# Minibinder swaps against GrpE

The target was protein GrpE from Pseudomonadota.

Target sequence: MNDKDKNGHQEQEQALDDAVEEMNSEQDDSAEVDVEKLQAELAEAKEKFVRAHAEMENVRRRADNEVSKARKFAIEKFAAELLPVKDSLELASSVEIADDNAEALEKMREGLELTLKMLEKAFEKFNVEELNPAAGEQLDPEAHQAMGTMESDEHEHNQVVNVVQKGYRLNDRLLRPAMVMVARKSG

Starting binder: MSEERREAIRRVRREMREAKRELRRAEEELEEADGDDFEEALLRLVDAMRNLSALMAEYLRLA

Structure prediction before any mutation:
Amino acid sequence: MNDKDKNGHQEQEQALDDAVEEMNSEQDDSAEVDVEKLQAELAEAKEKFVRAHAEMENVRRRADNEVSKARKFAIEKFAAELLPVKDSLELASSVEIADDNAEALEKMREGLELTLKMLEKAFEKFNVEELNPAAGEQLDPEAHQAMGTMESDEHEHNQVVNVVQKGYRLNDRLLRPAMVMVARKSG
Amino acid sequence: MSEERREAIRRVRREMREAKRELRRAEEELEEADGDDFEEALLRLVDAMRNLSALMAEYLRLA
Repeated sequence: MNDKDKNGHQEQEQALDDAVEEMNSEQDDSAEVDVEKLQAELAEAKEKFVRAHAEMENVRRRADNEVSKARKFAIEKFAAELLPVKDSLELASSVEIADDNAEALEKMREGLELTLKMLEKAFEKFNVEELNPAAGEQLDPEAHQAMGTMESDEHEHNQVVNVVQKGYRLNDRLLRPAMVMVARKSG
Repeated sequence: MSEERREAIRRVRREMREAKRELRRAEEELEEADGDDFEEALLRLVDAMRNLSALMAEYLRLA
């Protein structure tokens, strides 16, 4: 190989380097330069990976903190709506009752009714929907649960006769189905 | 009124007074609770409210 002259030596060496590079690229000066370049690129890629991984961990940690904060705020807001309900219940319980005092008993009853209304308003503010089907309404398996049947002249088979226990839904999630009795066809 | 019914009324009155004290304690604990204990304190408040309301309903039935 003529290594002294630029024209002949480089053109022949370049042709040989192209051929050898396809078959054995690690053995000439280009291979040594290529290895060092590849090692630098590998180091840069590893550094980018470590940095990206650390950033992902920071984003994950920040997201976890935001979820925790949102949960705590939601619980605190619900508690704030419950405190007036507790106050009303406590007030109703403070009515002094003697055995013969019908007025005091009625005041306690009225206090409990007011307390229930306040709780229903708190439920409404938090999107807790009451499930209380009317008599004659068709049983809805997604919102109701039949506890049993009753013979009825006024209702068709599987229509609600009465509600034993109201159900509740939070947004689209069923918390508890309405427990109902349904009509049975008279034989 | 039977003596049995009168004794039941006296018992429920005592239990209502204790339930009211528990309700007041539960509220105080909720006001003092920080973030780690707040949810547990809230559940105790709800339990106290449930107990008191059940006793009041029993009292109204007996009386």

The structures and binding effects described here, however plausible, were computed rather than measured.

Mutant 1. M56A+A63V was predicted to be severely damaging. Binder Met56, on helix 2, had nestled among target Leu89, Ala92, Ser93, Met108 and Leu112, while the binder's terminal Ala63 touched target Leu105. The mutant could not be placed reliably. Alanine probably left a largely nonpolar hollow unfilled, though either swap could have contributed.

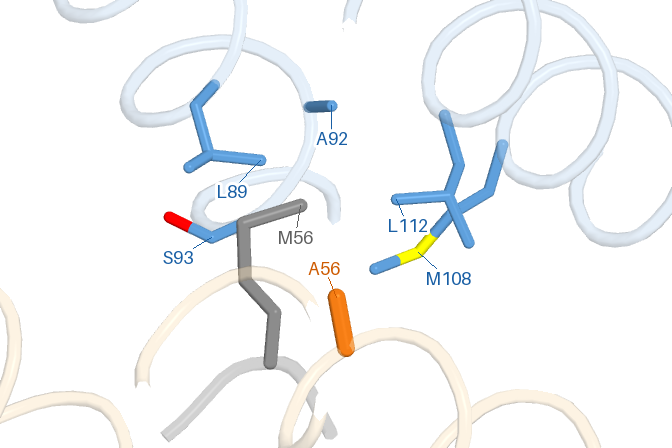
M56A with target Leu89, Ala92, Ser93, Met108 and Leu112, showing the old side chain in gray, the new in orange and target residues in blue. Only one of the repeated predictions is pictured each time, with dashes for its possible hydrogen bonds; the text counts only contacts that most of the models share.

Mutant 2. With L23V+L30Q, the modelled interaction got much weaker. On binder helix 1, Leu23 had rested against target Lys86, whereas Leu30 only grazed target Ala79 and Leu83. No dependable binding geometry emerged. Valine's shorter reach and poorer fit in helices may have mattered.

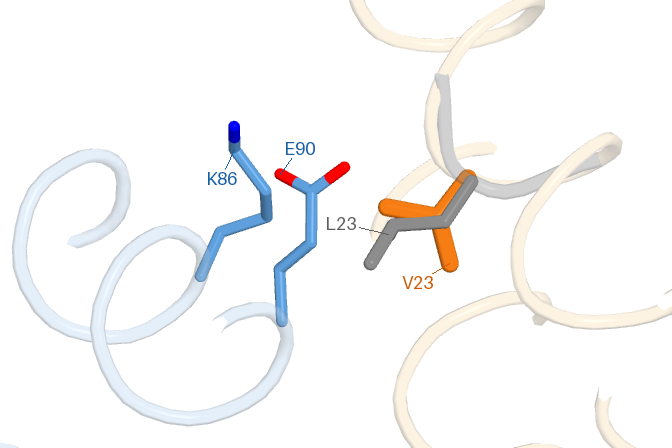
L23V overlaid on the earlier pose, beside target Lys86 and Glu90.

Mutant 3. L23E+L60V was predicted to destabilize the complex greatly. The binder's Leu23 had met target Lys86, and its Leu60, late in helix 2, had met target Leu105 and Met108. The new contacts were uncertain, but both swaps reduced the nonpolar surface available for packing.

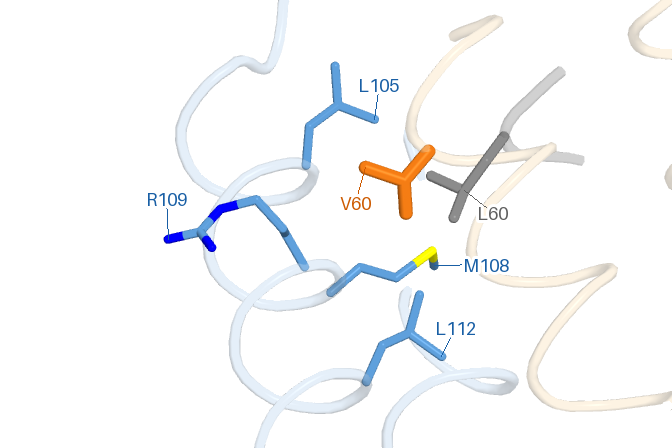
L60V with target Leu105, Met108, Arg109 and Leu112.

Mutant 4. L42M+Y59K was predicted to be highly damaging. Binder Leu42 had touched target Ala79, and binder Tyr59 had covered target Ile97, Leu105 and Met108. The mutant's position was unresolved. A charged lysine seemed a poor substitute for an aromatic ring on that greasy patch.

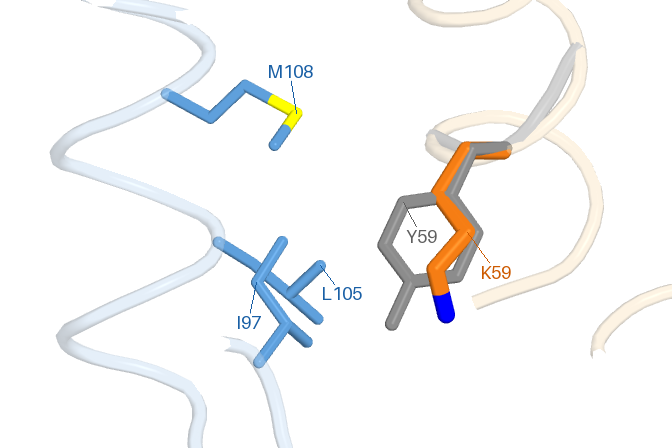
Y59K overlaid on the earlier pose, beside target Ile97, Leu105 and Met108.

Mutant 5. L42F+Y59M also made the modelled interaction far weaker. Without a trustworthy structure, the cause stayed open: phenylalanine may have crowded target Ala79, or methionine may have covered target Ile97, Leu105 and Met108 less well than tyrosine.

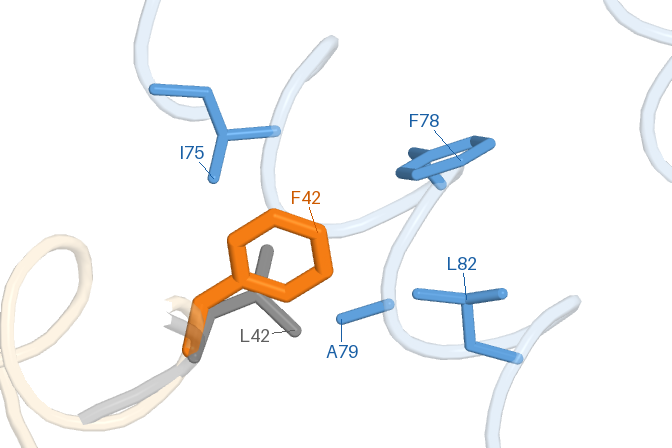
L42F overlaid on the earlier pose, beside target Ile75, Phe78, Ala79 and Leu82.

Mutant 6. For E27L+M49K, the prediction was a strongly destabilized complex. Binder Glu27 had formed a salt bridge with target Lys86, and binder Met49 had lain against target Val85, Lys86 and Leu89. The model settled on no clear arrangement. Removing an acid and adding a positive charge near target Lys86 plausibly caused repulsion.

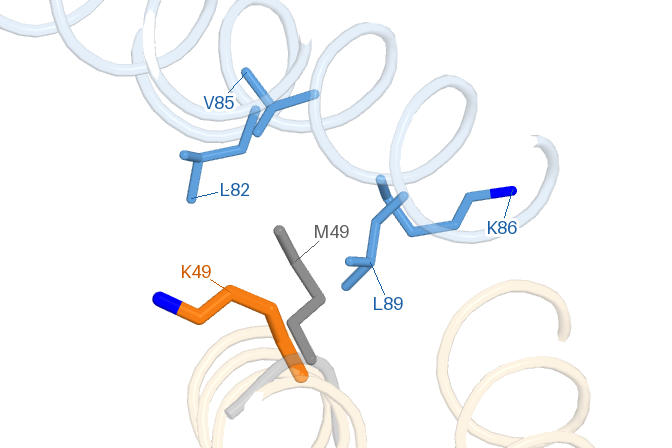
M49K overlaid on the earlier pose, beside target Leu82, Val85, Lys86 and Leu89.

Mutant 7. R50M+S53I was predicted to be highly advantageous and replaced the starting design as the running best. On binder helix 2, Ser53 had only brushed target Leu89, whereas isoleucine engaged target Leu89, Leu112 and Leu116. Binder Arg50 had lacked a consistent partner, and methionine made only glancing contacts. The binder also gained packing from Leu42 to target Phe78 and from Leu43 and Val46 to target Tyr168, while its Leu52 left target Ser93. Filling the leucine patch probably helped, although neither swap was tested alone.

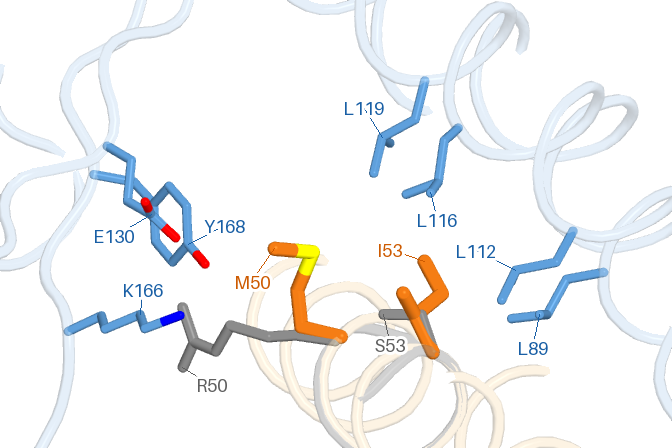
S53I and R50M near target Leu89, Leu112, Leu116, Leu119 and Tyr168, with the old binder overlaid on the new pose.

Mutant 8. Relative to the new running best, R13K+M49W was predicted to be very damaging. Binder Arg13 had hydrogen-bonded to the backbone of target Ile97, and binder Met49 had fitted against target Val85, Lys86 and Leu89. No convincing placement was found. Tryptophan may have been too bulky, and lysine may have missed the hydrogen bond.

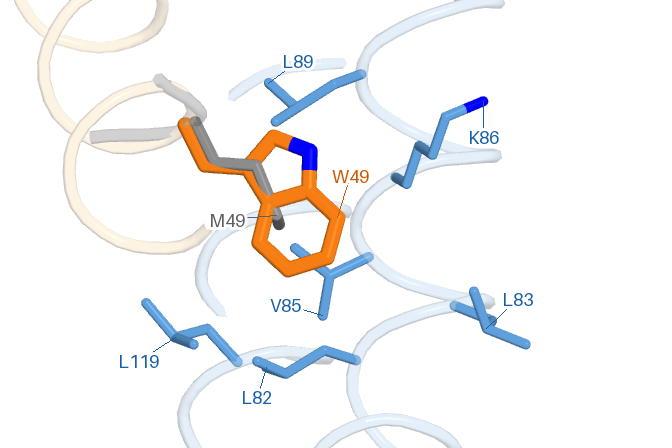
M49W with target Leu82, Val85, Lys86 and Leu89.

Mutant 9. E39I+L43Y weakened the modelled interaction sharply. At binder position 39, isoleucine kept contact with target Ile75 but lost target Leu175 and the salt bridge to target Arg71. Binder Leu43 had touched target Tyr168, Leu175 and Arg176, whereas tyrosine found no lasting partner. Binder Asp47 also lost its salt bridge to target Arg176, suggesting a looser hold on the target's strands.

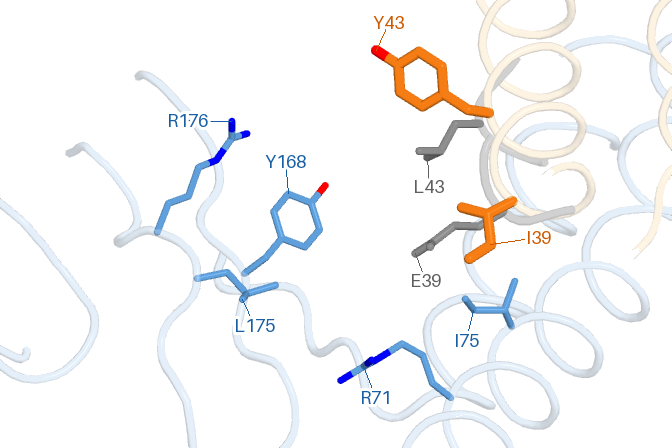
E39I and L43Y with target Arg71, Ile75, Tyr168, Leu175 and Arg176.

Mutant 10. E27H+V46M was predicted to stabilize the complex, and both swaps were carried forward. Binder Val46 had reached only target Tyr168, while the longer methionine also reached target Phe78, Leu82 and Phe123. Binder His27 stayed against target Lys86, giving up the salt bridge but removing a negative charge near target Asp87 and Glu90. Binder Asp47 gained a hydrogen bond to target Gln165. Fuller packing in the aromatic pocket, reduced repulsion or both could have explained the gain.

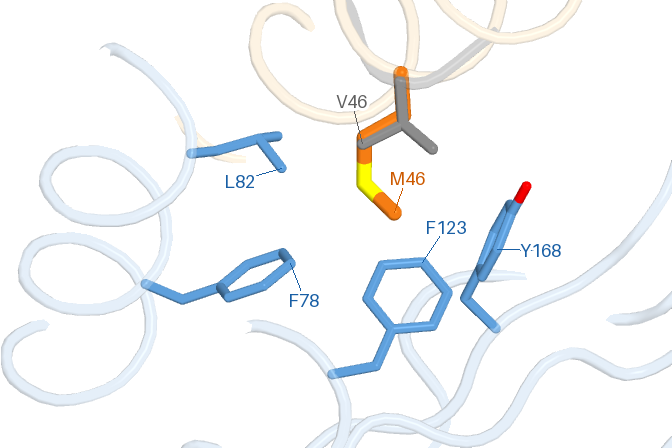
V46M with target Phe78, Leu82, Phe123 and Tyr168.

Mutant 11. L42F+M49Y was predicted to destabilize the complex severely. Binder Leu42 had sat against target Phe78 and Ala79, and binder Met49 against target Leu82, Val85, Lys86 and Leu89. The mutant's binding mode was unclear, but either rigid ring could have overfilled a space suited to a slimmer chain.

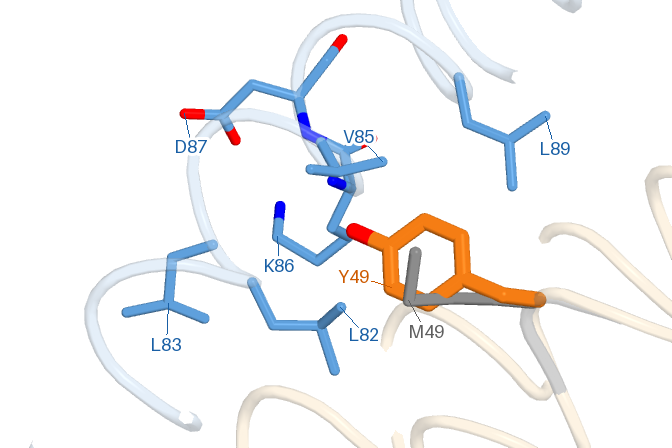
M49Y overlaid on the earlier pose, beside target Leu82, Val85, Lys86 and Leu89.

Mutant 12. M46I+I53V was predicted to be tolerated, leaving the running best unchanged. Binder Ile46 retained target Leu82 and Tyr168 but lost Phe78 and Phe123, while binder Val53 kept the same leucine partners as isoleucine. Binder Leu43 picked up target Tyr168, perhaps offsetting the losses.

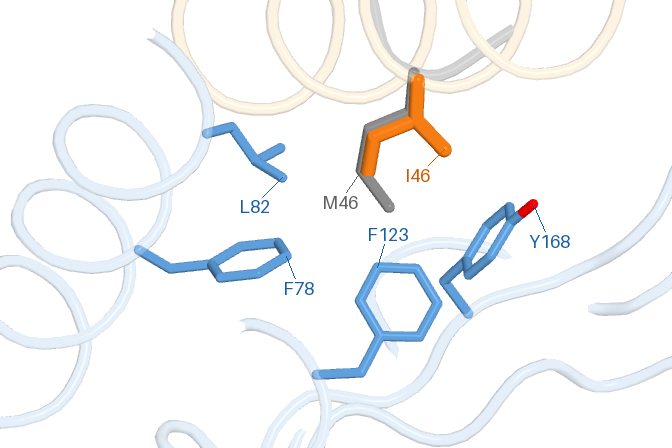
M46I with target Phe78, Leu82, Phe123 and Tyr168.

Mutant 13. H27E+M49I left the modelled interaction about as strong and was not kept. Binder Glu27 restored the salt bridge to target Lys86, along with a like charge near target Asp87. Of methionine's partners, binder Ile49 retained only target Leu89. A compact nonpolar residue thus seemed acceptable there, unless the swaps offset each other.

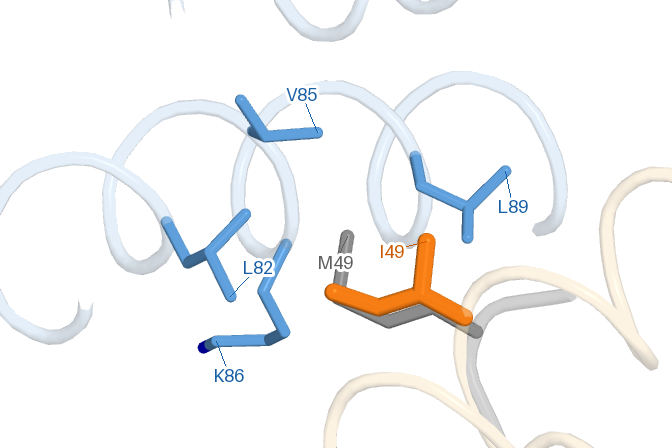
M49I with target Leu82, Val85, Lys86 and Leu89.

Mutant 14. L43F+L60R was predicted to be strongly damaging. Binder Leu43 had contacted target Leu175 and Arg176, and binder Leu60 had contacted target Leu105, Met108 and Arg109. No reliable complex was obtained. The new arginine may have been repelled by target Arg109, and the ring may have fitted poorly against the strands.

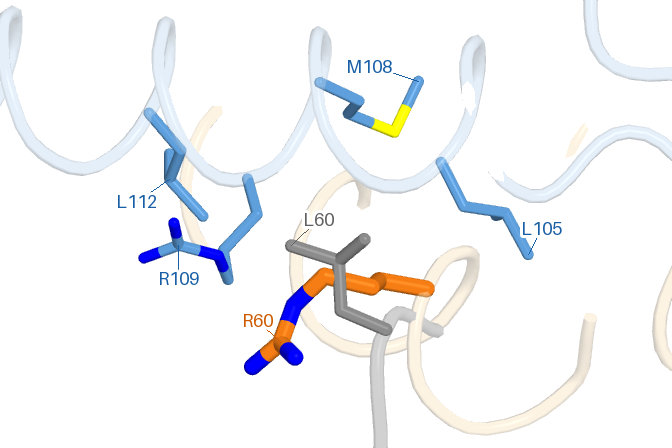
L60R with target Leu105, Met108, Arg109 and Leu112.

Mutant 15. With R13I+L23F, the modelled interaction got far weaker. Binder Ile13 traded the backbone hydrogen bond to target Ile97 for packing, and binder Phe23 added target Leu89 to Lys86 and Glu90. However, binder Glu39, Leu43 and Met46 lost target Leu175, Arg176 and Tyr168, respectively. The missing hydrogen bond or a shift away from the strands may have outweighed the extra packing.

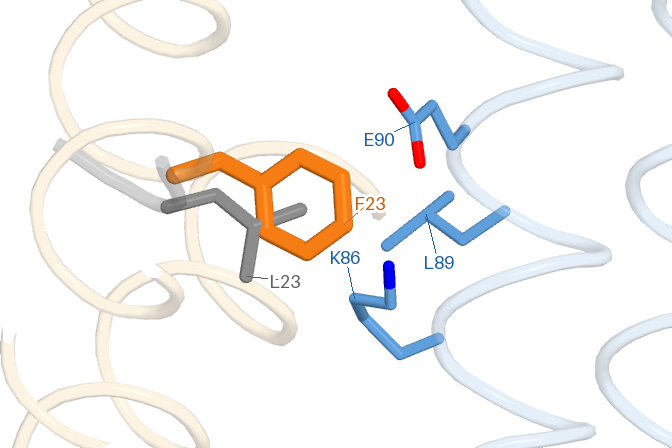
L23F with target Lys86, Leu89 and Glu90.

Mutant 16. L30Q+E39K was predicted to be tolerated but was not adopted. Binder position 30 remained peripheral. Binder Lys39 kept target Ile75 and Leu175 without the salt bridge to target Arg71, so that bridge appeared dispensable. In hindsight, this pointed toward L23V in mutant 2 and L43Y in mutant 9 as the likelier causes of damage.

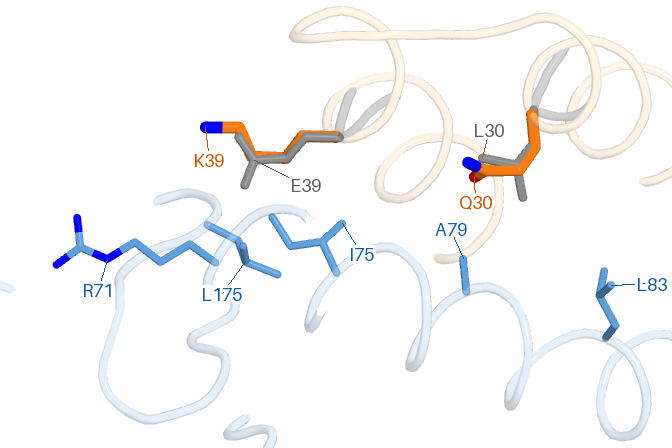
E39K and L30Q with target Arg71, Ile75, Ala79, Leu83 and Leu175.

The best design overall was mutant 10, which carried E27H+V46M+R50M+S53I and was predicted to form a far more stable complex than the starting binder.

Final binder: MSEERREAIRRVRREMREAKRELRRAHEELEEADGDDFEEALLRLMDAMMNLIALMAEYLRLA

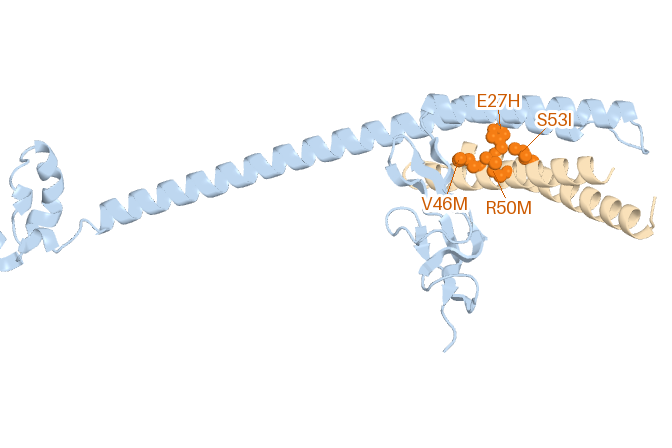
The final complex, with the target in pale blue, the binder in pale orange and side chains changed from the start as orange spheres.

The predictions favored a long nonpolar face on binder helix 2. Met46 filled the pocket of target Phe78, Leu82, Phe123 and Tyr168. Binder Met50 reached target Leu119 and Phe123, and binder Ile53 met target Leu89, Leu112 and Leu116. Isoleucine at 46 together with valine at 53 served about as well. Binder Met56, Tyr59 and Leu60 covered the region around target Met108, where large, uncharged side chains appeared preferable.

Elsewhere on the binder, the predictions favored keeping leucine at 23, 42 and 43, and methionine or isoleucine at 49. The best design also retained polar links from its Arg13 to the target Ile97 backbone and from its Asp47 to target Gln165 and Arg176, while positions 27, 30 and 39 accepted polar alternatives. With the caveat that every swap was tested in a pair, the predictions argued against aromatic rings at 23, 42, 43 and 49, charges at 23, 49, 59 and 60, and smaller side chains at 23, 56, 59 and 60.